# Changing a minibinder against a bacterial VOC domain-containing protein

The target was a bacterial VOC domain-containing protein: MIKEIVYELDPNHIGIIIPCEIKNKIEKDSGNFFVEDKIQGVSVCFVWDESMNIFKEYITQEGRAKNYKLGYNHICFDIDTHHEMRKLHKKILKSRLGVRLTLPEPSPTKQCNIVTFYKILGLGIVEFNILD

The starting design was a 94-residue minibinder: MELTDEDEEELDEILEAAFEVARKKGLSKELFNLLSEFDFNAGDYYYVVLNAAAPLVKADPSLLDYFIKIAEKVFKNREDVEKYAKNLEKLVGQ

Backbone model:
Amino acid sequence: MIKEIVYELDPNHIGIIIPCEIKNKIEKDSGNFFVEDKIQGVSVCFVWDESMNIFKEYITQEGRAKNYKLGYNHICFDIDTHHEMRKLHKKILKSRLGVRLTLPEPSPTKQCNIVTFYKILGLGIVEFNILD
Amino acid sequence: MELTDEDEEELDEILEAAFEVARKKGLSKELFNLLSEFDFNAGDYYYVVLNAAAPLVKADPSLLDYFIKIAEKVFKNREDVEKYAKNLEKLVGQ
């Protein structure tokens, strides 16, 4: 059921809400830097996790994320084309396991292109990154 | 509830139009929060959407007709649609 929705999709990243006070530790441990998103009022840092074979998107608990729960927030999958995303959208609706939260919109990050968010029972918040 | 493929296609088109209206009115974040916080144990997707309608309709009354059309396909009887519409108008007036 859940497997049928994201079957064989390539993961892009997981989003993780962190306390602002550990930004410097993450920068030092990873060698990567937080980039400010002034529109949403958060700072974001992508760090490759070797054990999970996925990027972690660290998001500071401030701005739009001020009231978000710390820790795991969402998973993002790559989708090759808008056509494939439209097919997946119809599949999600027919399954009755998910809702669309946003229409496709340009991503503010370099990690993604055009993104759309869903809430899917059993997976929580799921982001799809449309590559074309 | 039983929806034909045609009903699902029409509902999807209605919702996409409503989402575009919400985007243009600056309501995308409110819609995100309303839908993401709703308890799916109450039923399937369209019941979740119908229960999230009042703040959106309050912000843009033109959305009322979209949600009434959704209700007509979901409930499939006049009494339940009229009850929904009356309750929605009451909530919007608050």
């Amino acid at each position: 059921m859940i497997k049928e929705i994201v079957y064989e999709l390539d993961p892009n990243h997981i989003g993780i809400i962190i306390p602002c006070e550990i930004k410097n530790k993450i920068e030092k441990d990873s060698g990567n830097f937080f980039v400010e998103d002034k529109i949403q009022g958060v700072s974001v840092c992508f760090v490759w996790d070797e054990s999970m074979n996925i990027f972690k998107e660290y998001i500071t608990q401030e701005g739009r994320a001020k009231n978000y729960k710390l820790g795991y927030n969402h998973i993002c999958f790559d989708i090759d084309t808008h056509h494939e995303m439209r097919k997946l959208h119809k599949k999600i609706l027919k399954s009755r396991l998910g809702v669309r939260l946003t229409l496709p919109e340009p991503s503010p990050t370099k990690q993604c292109n055009i993104v759309t968010f869903y809430k899917i029972l059993g997976l929580g918040i799921v982001e799809f990154n449309i590559l074309d | 509830m039983e929806l034909t493929d045609e009903d699902e296609e029409e509902l999807d088109e209605i919702l996409e139009a409503a989402f575009e209206v919400a985007r243009k009115k600056g309501l995308s974040k409110e819609l995100f929060n309303l839908l993401s916080e709703f308890d799916f144990n109450a039923g399937d997707y369209y019941y979740v959407v119908l229960n999230a309608a009042a703040p959106l309709v309050k912000a843009d009354p033109s959305l009322l007709d979209y949600f009434i059309k959704i209700a007509e396909k979901v409930f499939k009887n006049r009494e339940d649609v009229e009850k929904y519409a009356k309750n929605l108008e009451k909530l919007v007036g608050q």

All structures and outcomes here are a structural model's predictions, plausible but unverified by experiment.

## Round 1: F19Q and S36A

F19Q in the binder's first helix and S36A in its second were together predicted to be strongly deleterious. F19 had rested against the target's R100 and L103, while S36 touched target L101 and hydrogen-bonded through its backbone to K119. The variant could not be placed reliably on the target. Polar glutamine may be a poor substitute for a greasy ring beside leucine, but the two changes could not be separated.

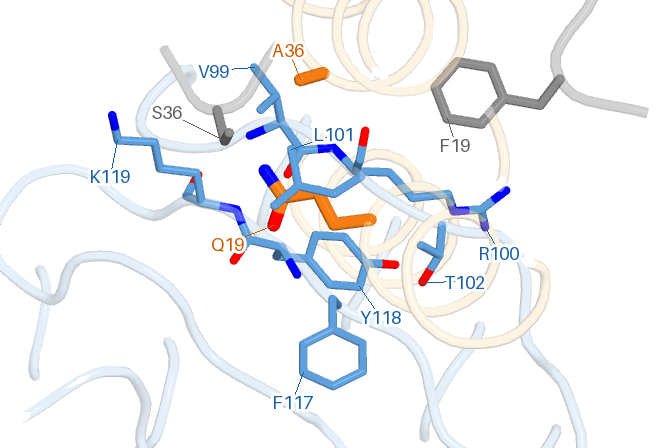
F19Q and S36A overlaid on the earlier pose near target R100, L101 and K119, with old side chains gray, new ones orange and target residues blue. Throughout, dashed lines are the polar contacts of just the one model drawn; the description keeps to bonds found in a majority of the models.

## Round 2: F32K

F32K, in helix 2, was predicted to bind far more weakly than the starting design. The phenylalanine had lain against the target's L101, T102 and F117, a largely nonpolar patch, and with lysine the binding mode became uncertain. The starting sequence apparently depended on that ring, or could not accommodate a charge in its place.

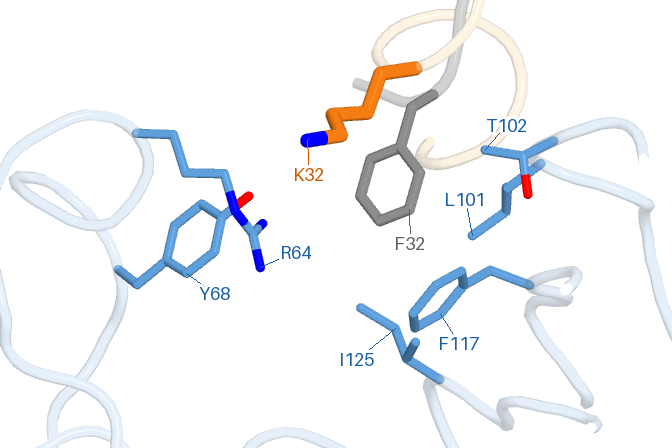
F32K overlaid on the earlier pose, with target L101, T102 and F117.

## Round 3: F32I and Y45H

The pair F32I and Y45H scored far below the starting design, with no dependable docked structure. Isoleucine kept position 32 nonpolar, though with a shorter, branched shape. In helix 3, histidine put a smaller, more polar ring where Y45 had met the target's L93 and V99. Either change could have loosened the hydrophobic fit.

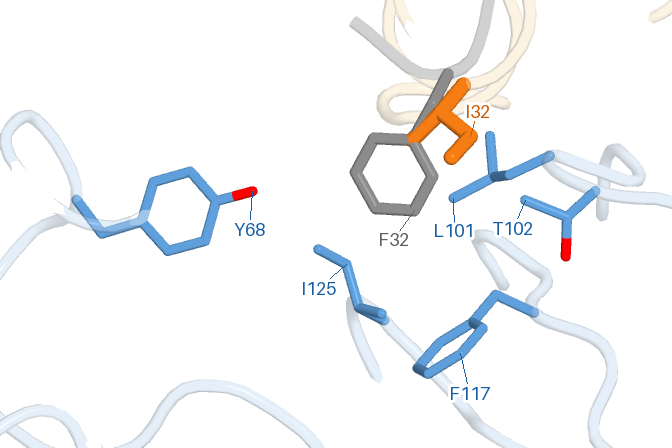
F32I overlaid on the earlier pose beside target L101, T102 and F117.

## Round 4: S36L

On its own, S36L was predicted to impair binding severely. Serine had sat close to target L101, with its backbone bonded to K119. Leucine can offer the same backbone bond and might seem a natural partner for L101, yet the complex no longer took a well-defined shape. Its branched side chain may have fitted poorly here, though the contacts did not establish a cause.

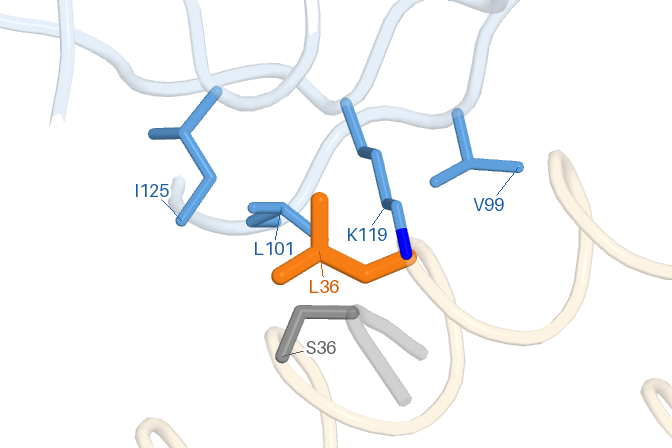
S36L overlaid on the earlier pose among target V99, L101, K119 and I125.

## Round 5: R23E

R23E, in helix 1, was predicted to be highly damaging. Arginine had reached along a target loop, touching L103, hydrogen-bonding to the backbone of P104 and forming a salt bridge with E105. The variant had no trustworthy placement. Reversing the charge probably turned attraction to E105 into repulsion, besides removing a hydrogen-bond donor.

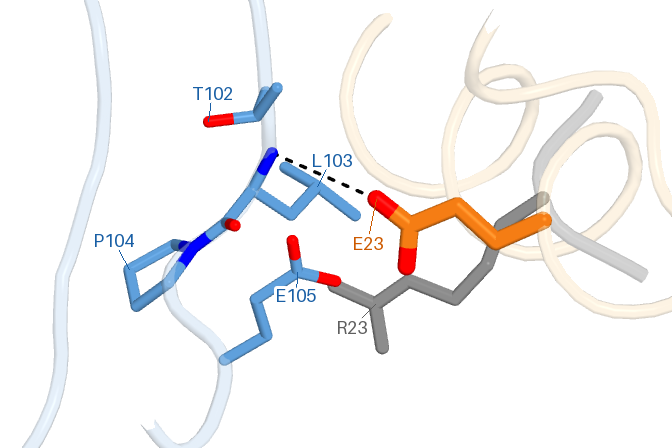
R23E and the target's L103, P104 and E105.

## Round 6: L3Q and E16L

With L3Q and E16L, the binder was predicted to bind much more weakly. L3, in the opening loop, had only grazed target R96, whereas E16 in helix 1 had formed a salt bridge with R100. Where the variant would sit was unclear. The lost charge pair was the more obvious suspect, but neither change was tested alone.

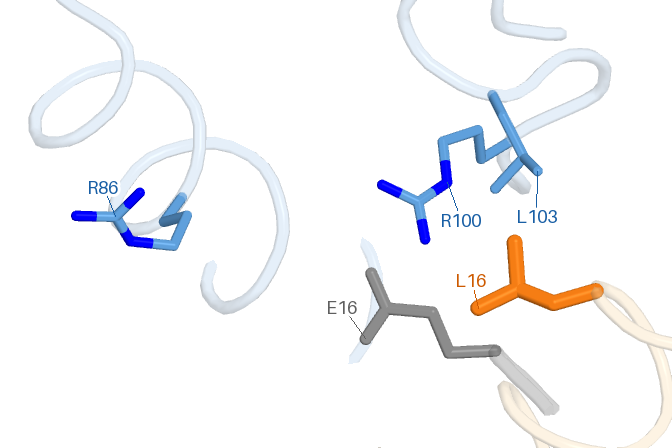
E16L near target R86, R100 and L103.

## Round 7: R23K

R23K was predicted to be neutral, so the starting design remained the running best. Lysine kept the salt bridge to target E105 while giving up arginine's contact with L103 and its hydrogen bond to P104. Set beside round 5, this suggested that positive charge was what mattered most at position 23.

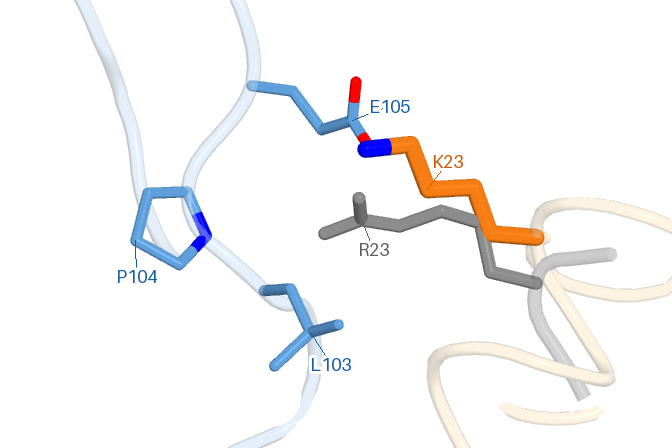
R23K beside target L103, P104 and E105.

## Round 8: L3W

L3W was predicted to be tolerated, scoring about level with the running best, and was not kept. Where leucine had brushed target R96, tryptophan lay against it. Aromatic rings often pair well with arginine, but the added contact from this terminal loop brought no clear gain.

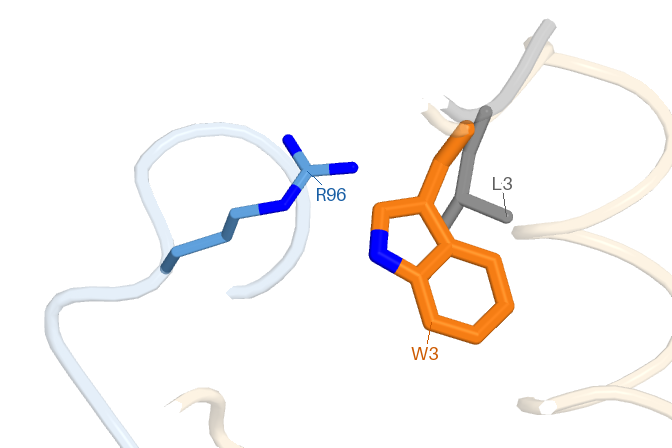
L3W next to target R96.

## Round 9: D5E and E37D

Together, D5E in helix 1 and E37D in helix 2 scored far below the running best. E5 kept the salt bridge to target K94 and added some contact with it, while position 37 stayed at the fringe of K119. Elsewhere, the binder's R23 lost its close packing against E105. These modest shifts did not explain so large a drop from two charge-preserving changes.

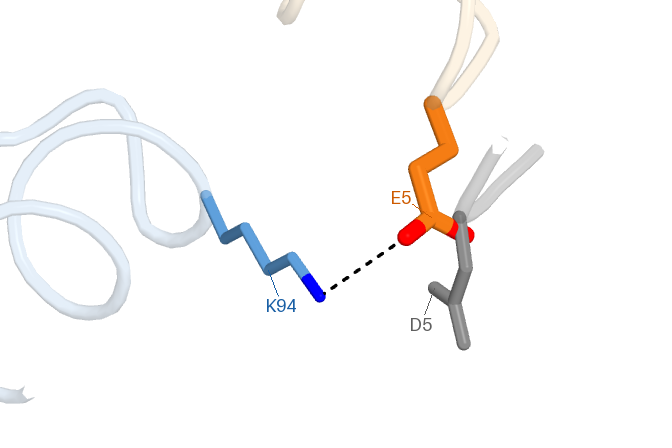
D5E with target K94.

## Round 10: D12G

D12G, in helix 1, was predicted to be severely deleterious and left the docking unresolved. Aspartate had hydrogen-bonded to H89 and leaned on L93, both in a target helix. Glycine has no side chain to do either job, and its flexibility may also have unsettled the binder's helix.

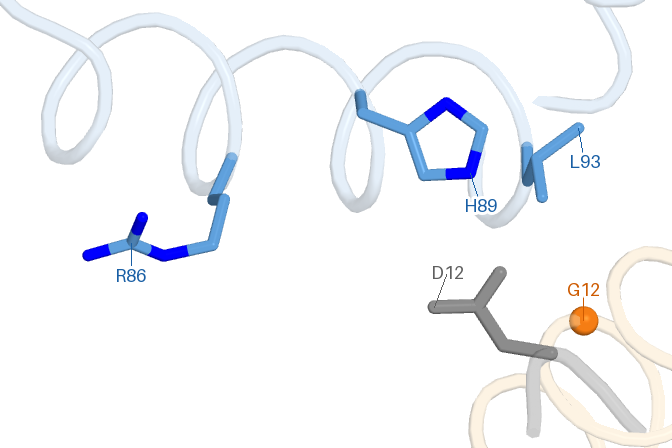
D12G facing target R86, H89 and L93.

## Round 11: E8Q and S36D

Combining E8Q and S36D was predicted to impair binding greatly, and no clear complex emerged. E8Q removed the charge behind a salt bridge from helix 1 to target R96. S36D placed an acid beside the target's nonpolar L101, where shedding water could be costly. The pairing left each change's share unknown.

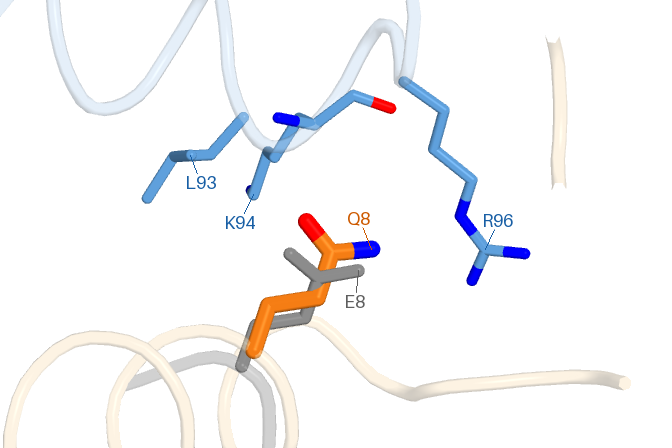
E8Q overlaid on the earlier pose near target L93, K94 and R96.

## Round 12: D12S and E16G

The variant carrying D12S and E16G was predicted to bind far more weakly, and its position on the target was uncertain. These acids, a turn apart on helix 1, had engaged the target's H89 and R100, respectively. Serine may have been too short to reach H89, and glycine could not pair with R100. Every change so far at either position had fared badly, although only D12 had been changed alone.

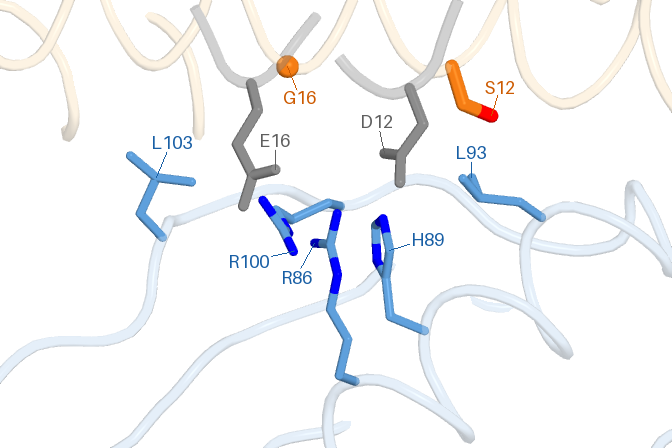
D12S and E16G overlaid on the earlier pose, with target H89, L93 and R100.

## Round 13: Y45L

Y45L scored far below the running best. Tyrosine had covered the target's L93 and V99 from helix 3, and with leucine the binder found no convincing orientation. Being nonpolar was apparently not enough. Tyrosine's broad ring or its hydroxyl may have been needed, which would also fit the histidine variant of round 3.

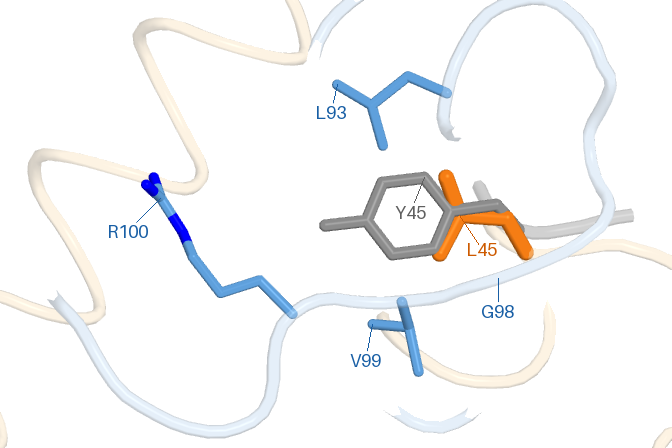
Y45L beside target L93, V99 and R100.

## Round 14: E8L

E8L was predicted to bind more tightly and became the running best. The salt bridge to target R96 gave way to a nonpolar contact with the same residue, and the backbone of binder L3 gained a hydrogen bond to R96. An exposed salt bridge can be worth little because water competes for both partners. Leucine may have done more by nestling against the arginine's hydrocarbon stem and helping to position it.

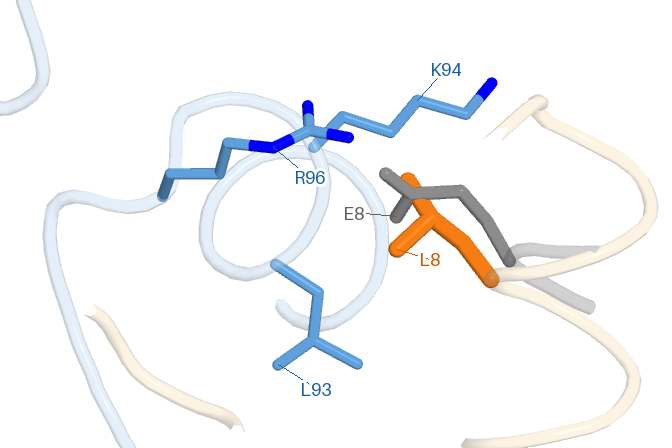
E8L with target L93, K94 and R96.

## Round 15: L3V and F40Y

Added to the E8L design, L3V and F40Y were predicted to be deleterious and were dropped. V3 preserved the backbone hydrogen bond to target R96. In the loop after helix 2, F40 had sat against target V99 and K119, but tyrosine met L121 instead, and binder F32 lost touch with I125. The added hydroxyl may have displaced the ring, although L3V could also have contributed.

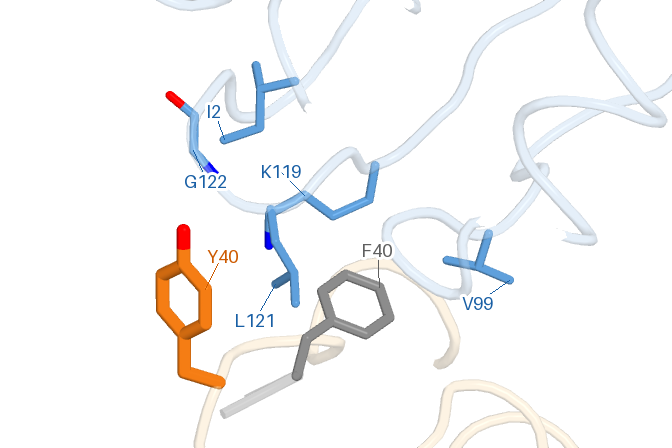
F40Y among target V99, K119 and L121.

## Round 16: K29G and F32K

K29G and F32K, both in helix 2, were predicted to improve binding and joined E8L in the running best. K29 had pressed against the target's R64, positive against positive, whereas glycine made only glancing contact. Binder N33 gained a hydrogen bond to the R64 backbone. K32 kept phenylalanine's contacts with target L101, T102 and F117, presumably through its hydrocarbon stretch, but no longer reached I125.

F32K alone had scored very poorly in round 2, so its effect seemed to depend on context. Removing K29 may have eased crowding and repulsion near R64 enough to admit a lysine at 32. However, E8L was also present now, and K29G was never tried alone.

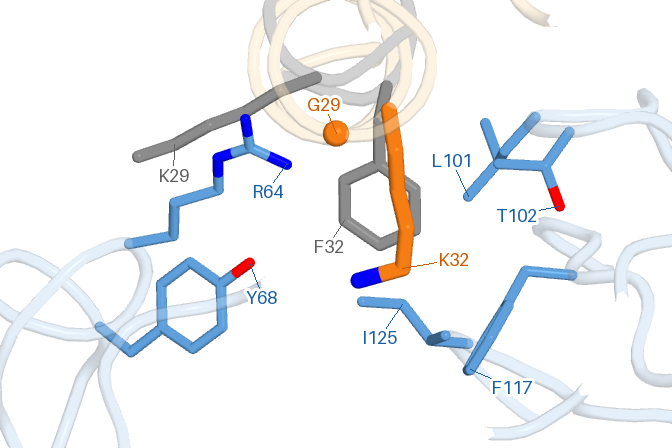
K29G and F32K with target R64, L101, T102 and F117.

## Round 17: E9F and N33D

The combination of E9F and N33D was predicted to be advantageous, and both were carried forward. E9, in helix 1, had begun with a salt bridge to target K90 but by now only skimmed L93. Phenylalanine spread across K90, L93 and K94, where the lysine stems and the leucine offered a nonpolar surface. In helix 2, D33 kept asparagine's hydrogen bond and close contact with target Y68, and exchanged the bond to the R64 backbone for a salt bridge with that arginine.

The effects spread along the binder: R23 regained its salt bridge to E105, the G29 backbone bonded to R64, and Y45 returned to L93. Meanwhile L35 left L101, and Y45 lost a hydrogen bond to the R100 backbone. Both changes made chemical sense, but neither could be credited alone.

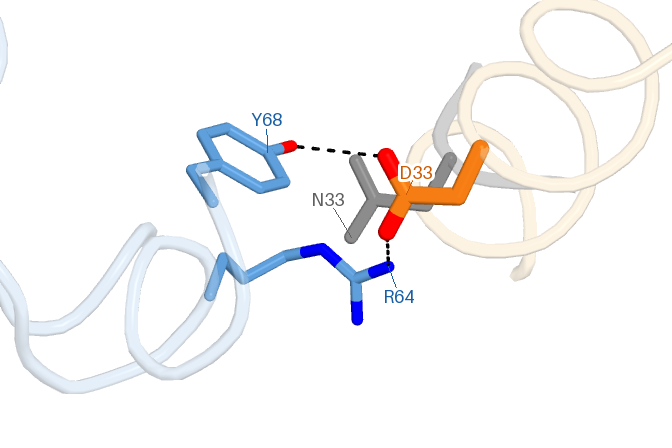
N33D beside target R64 and Y68.

## Round 18: E30T and S36K

E30T and S36K, both in helix 2, scored below the running best and were not kept. Threonine gave up E30's salt bridge to target R64 and hardly reached that residue. K36 retained the backbone hydrogen bond to K119 and added contacts with L101 and I125, so a long side chain could fit here. Those gains may have been outweighed by the lost salt bridge, or by placing a positive charge near the target's K119.

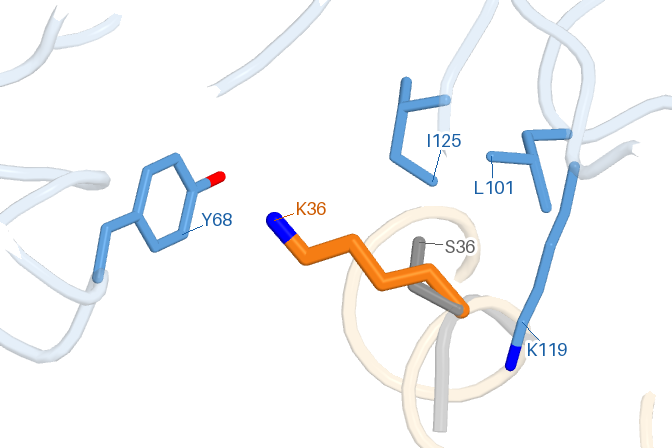
S36K among target L101, K119 and I125.

## Round 19: S28T

S28T, in helix 2, was predicted to bind more weakly than the running best. Serine had scarcely met target E105, while threonine hydrogen-bonded to it and lay against both it and T102. Binder D12 also gained a salt bridge to R100, and L35 touched L101 again. However, G29 lost its backbone bond to R64, and Y45 came away from L93. The extra methyl group may have nudged the binder into a poorer overall fit, though the contacts alone did not account for the decline.

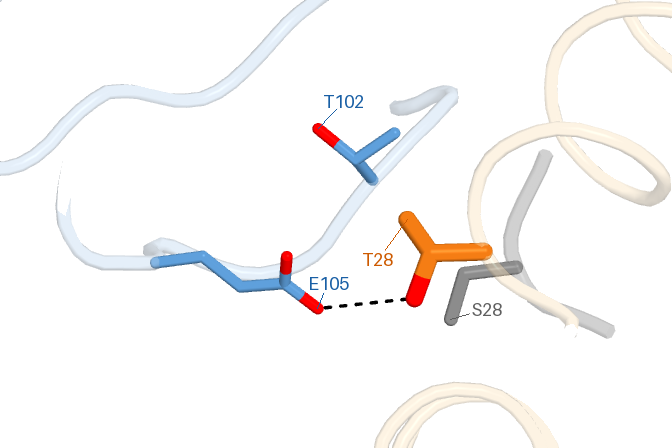
S28T next to target T102 and E105.

## The final design

The best design overall came from round 17 and carried E8L, E9F, K29G, F32K and N33D. It scored far above the starting design, and its interface was predicted with confidence.

Its sequence was: MELTDEDLFELDEILEAAFEVARKKGLSGELKDLLSEFDFNAGDYYYVVLNAAAPLVKADPSLLDYFIKIAEKVFKNREDVEKYAKNLEKLVGQ

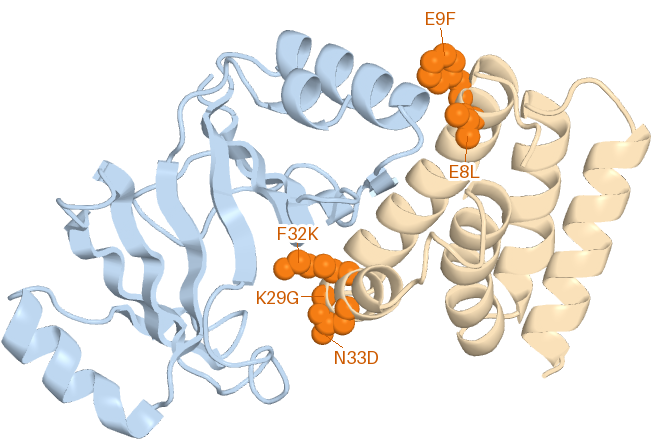
The whole final complex, with the target pale blue, the binder pale orange and side chains that differ from the start as orange spheres.

## What this target wants from a binder

The predictions favored nonpolar side chains along the target's helix and the neighboring R96: leucine at binder position 8 and, as part of a paired change, phenylalanine at 9. Despite its positive charges, this stretch seemed to offer useful hydrophobic surface. Aromatic residues carried much of the remaining packing, with F19 against target R100, L101 and L103, F40 against V99 and K119, and Y45 against L93 and V99. The evidence was most direct for Y45, since 19 and 40 were changed only in pairs.

Elsewhere, the predictions favored specific polar partners: aspartate at binder position 12 for target H89, and arginine or lysine at 23 for E105. Around target R64, the preferred arrangement was glycine at 29 with acids at 30 and 33, the latter also bonding to Y68. Position 32 covered target L101, T102 and F117 with phenylalanine or lysine, but lysine was favored only alongside E8L and K29G. No variant that replaced E16 or S36 scored as well as its parent.

The changes to avoid, by these predictions, were an acid at 23, glycine at 12, leucine at 36 or 45, and threonine at 28. Extra contacts were no guarantee of tighter predicted binding, and even conservative swaps could be costly, so each side chain had to be judged together with its neighbors.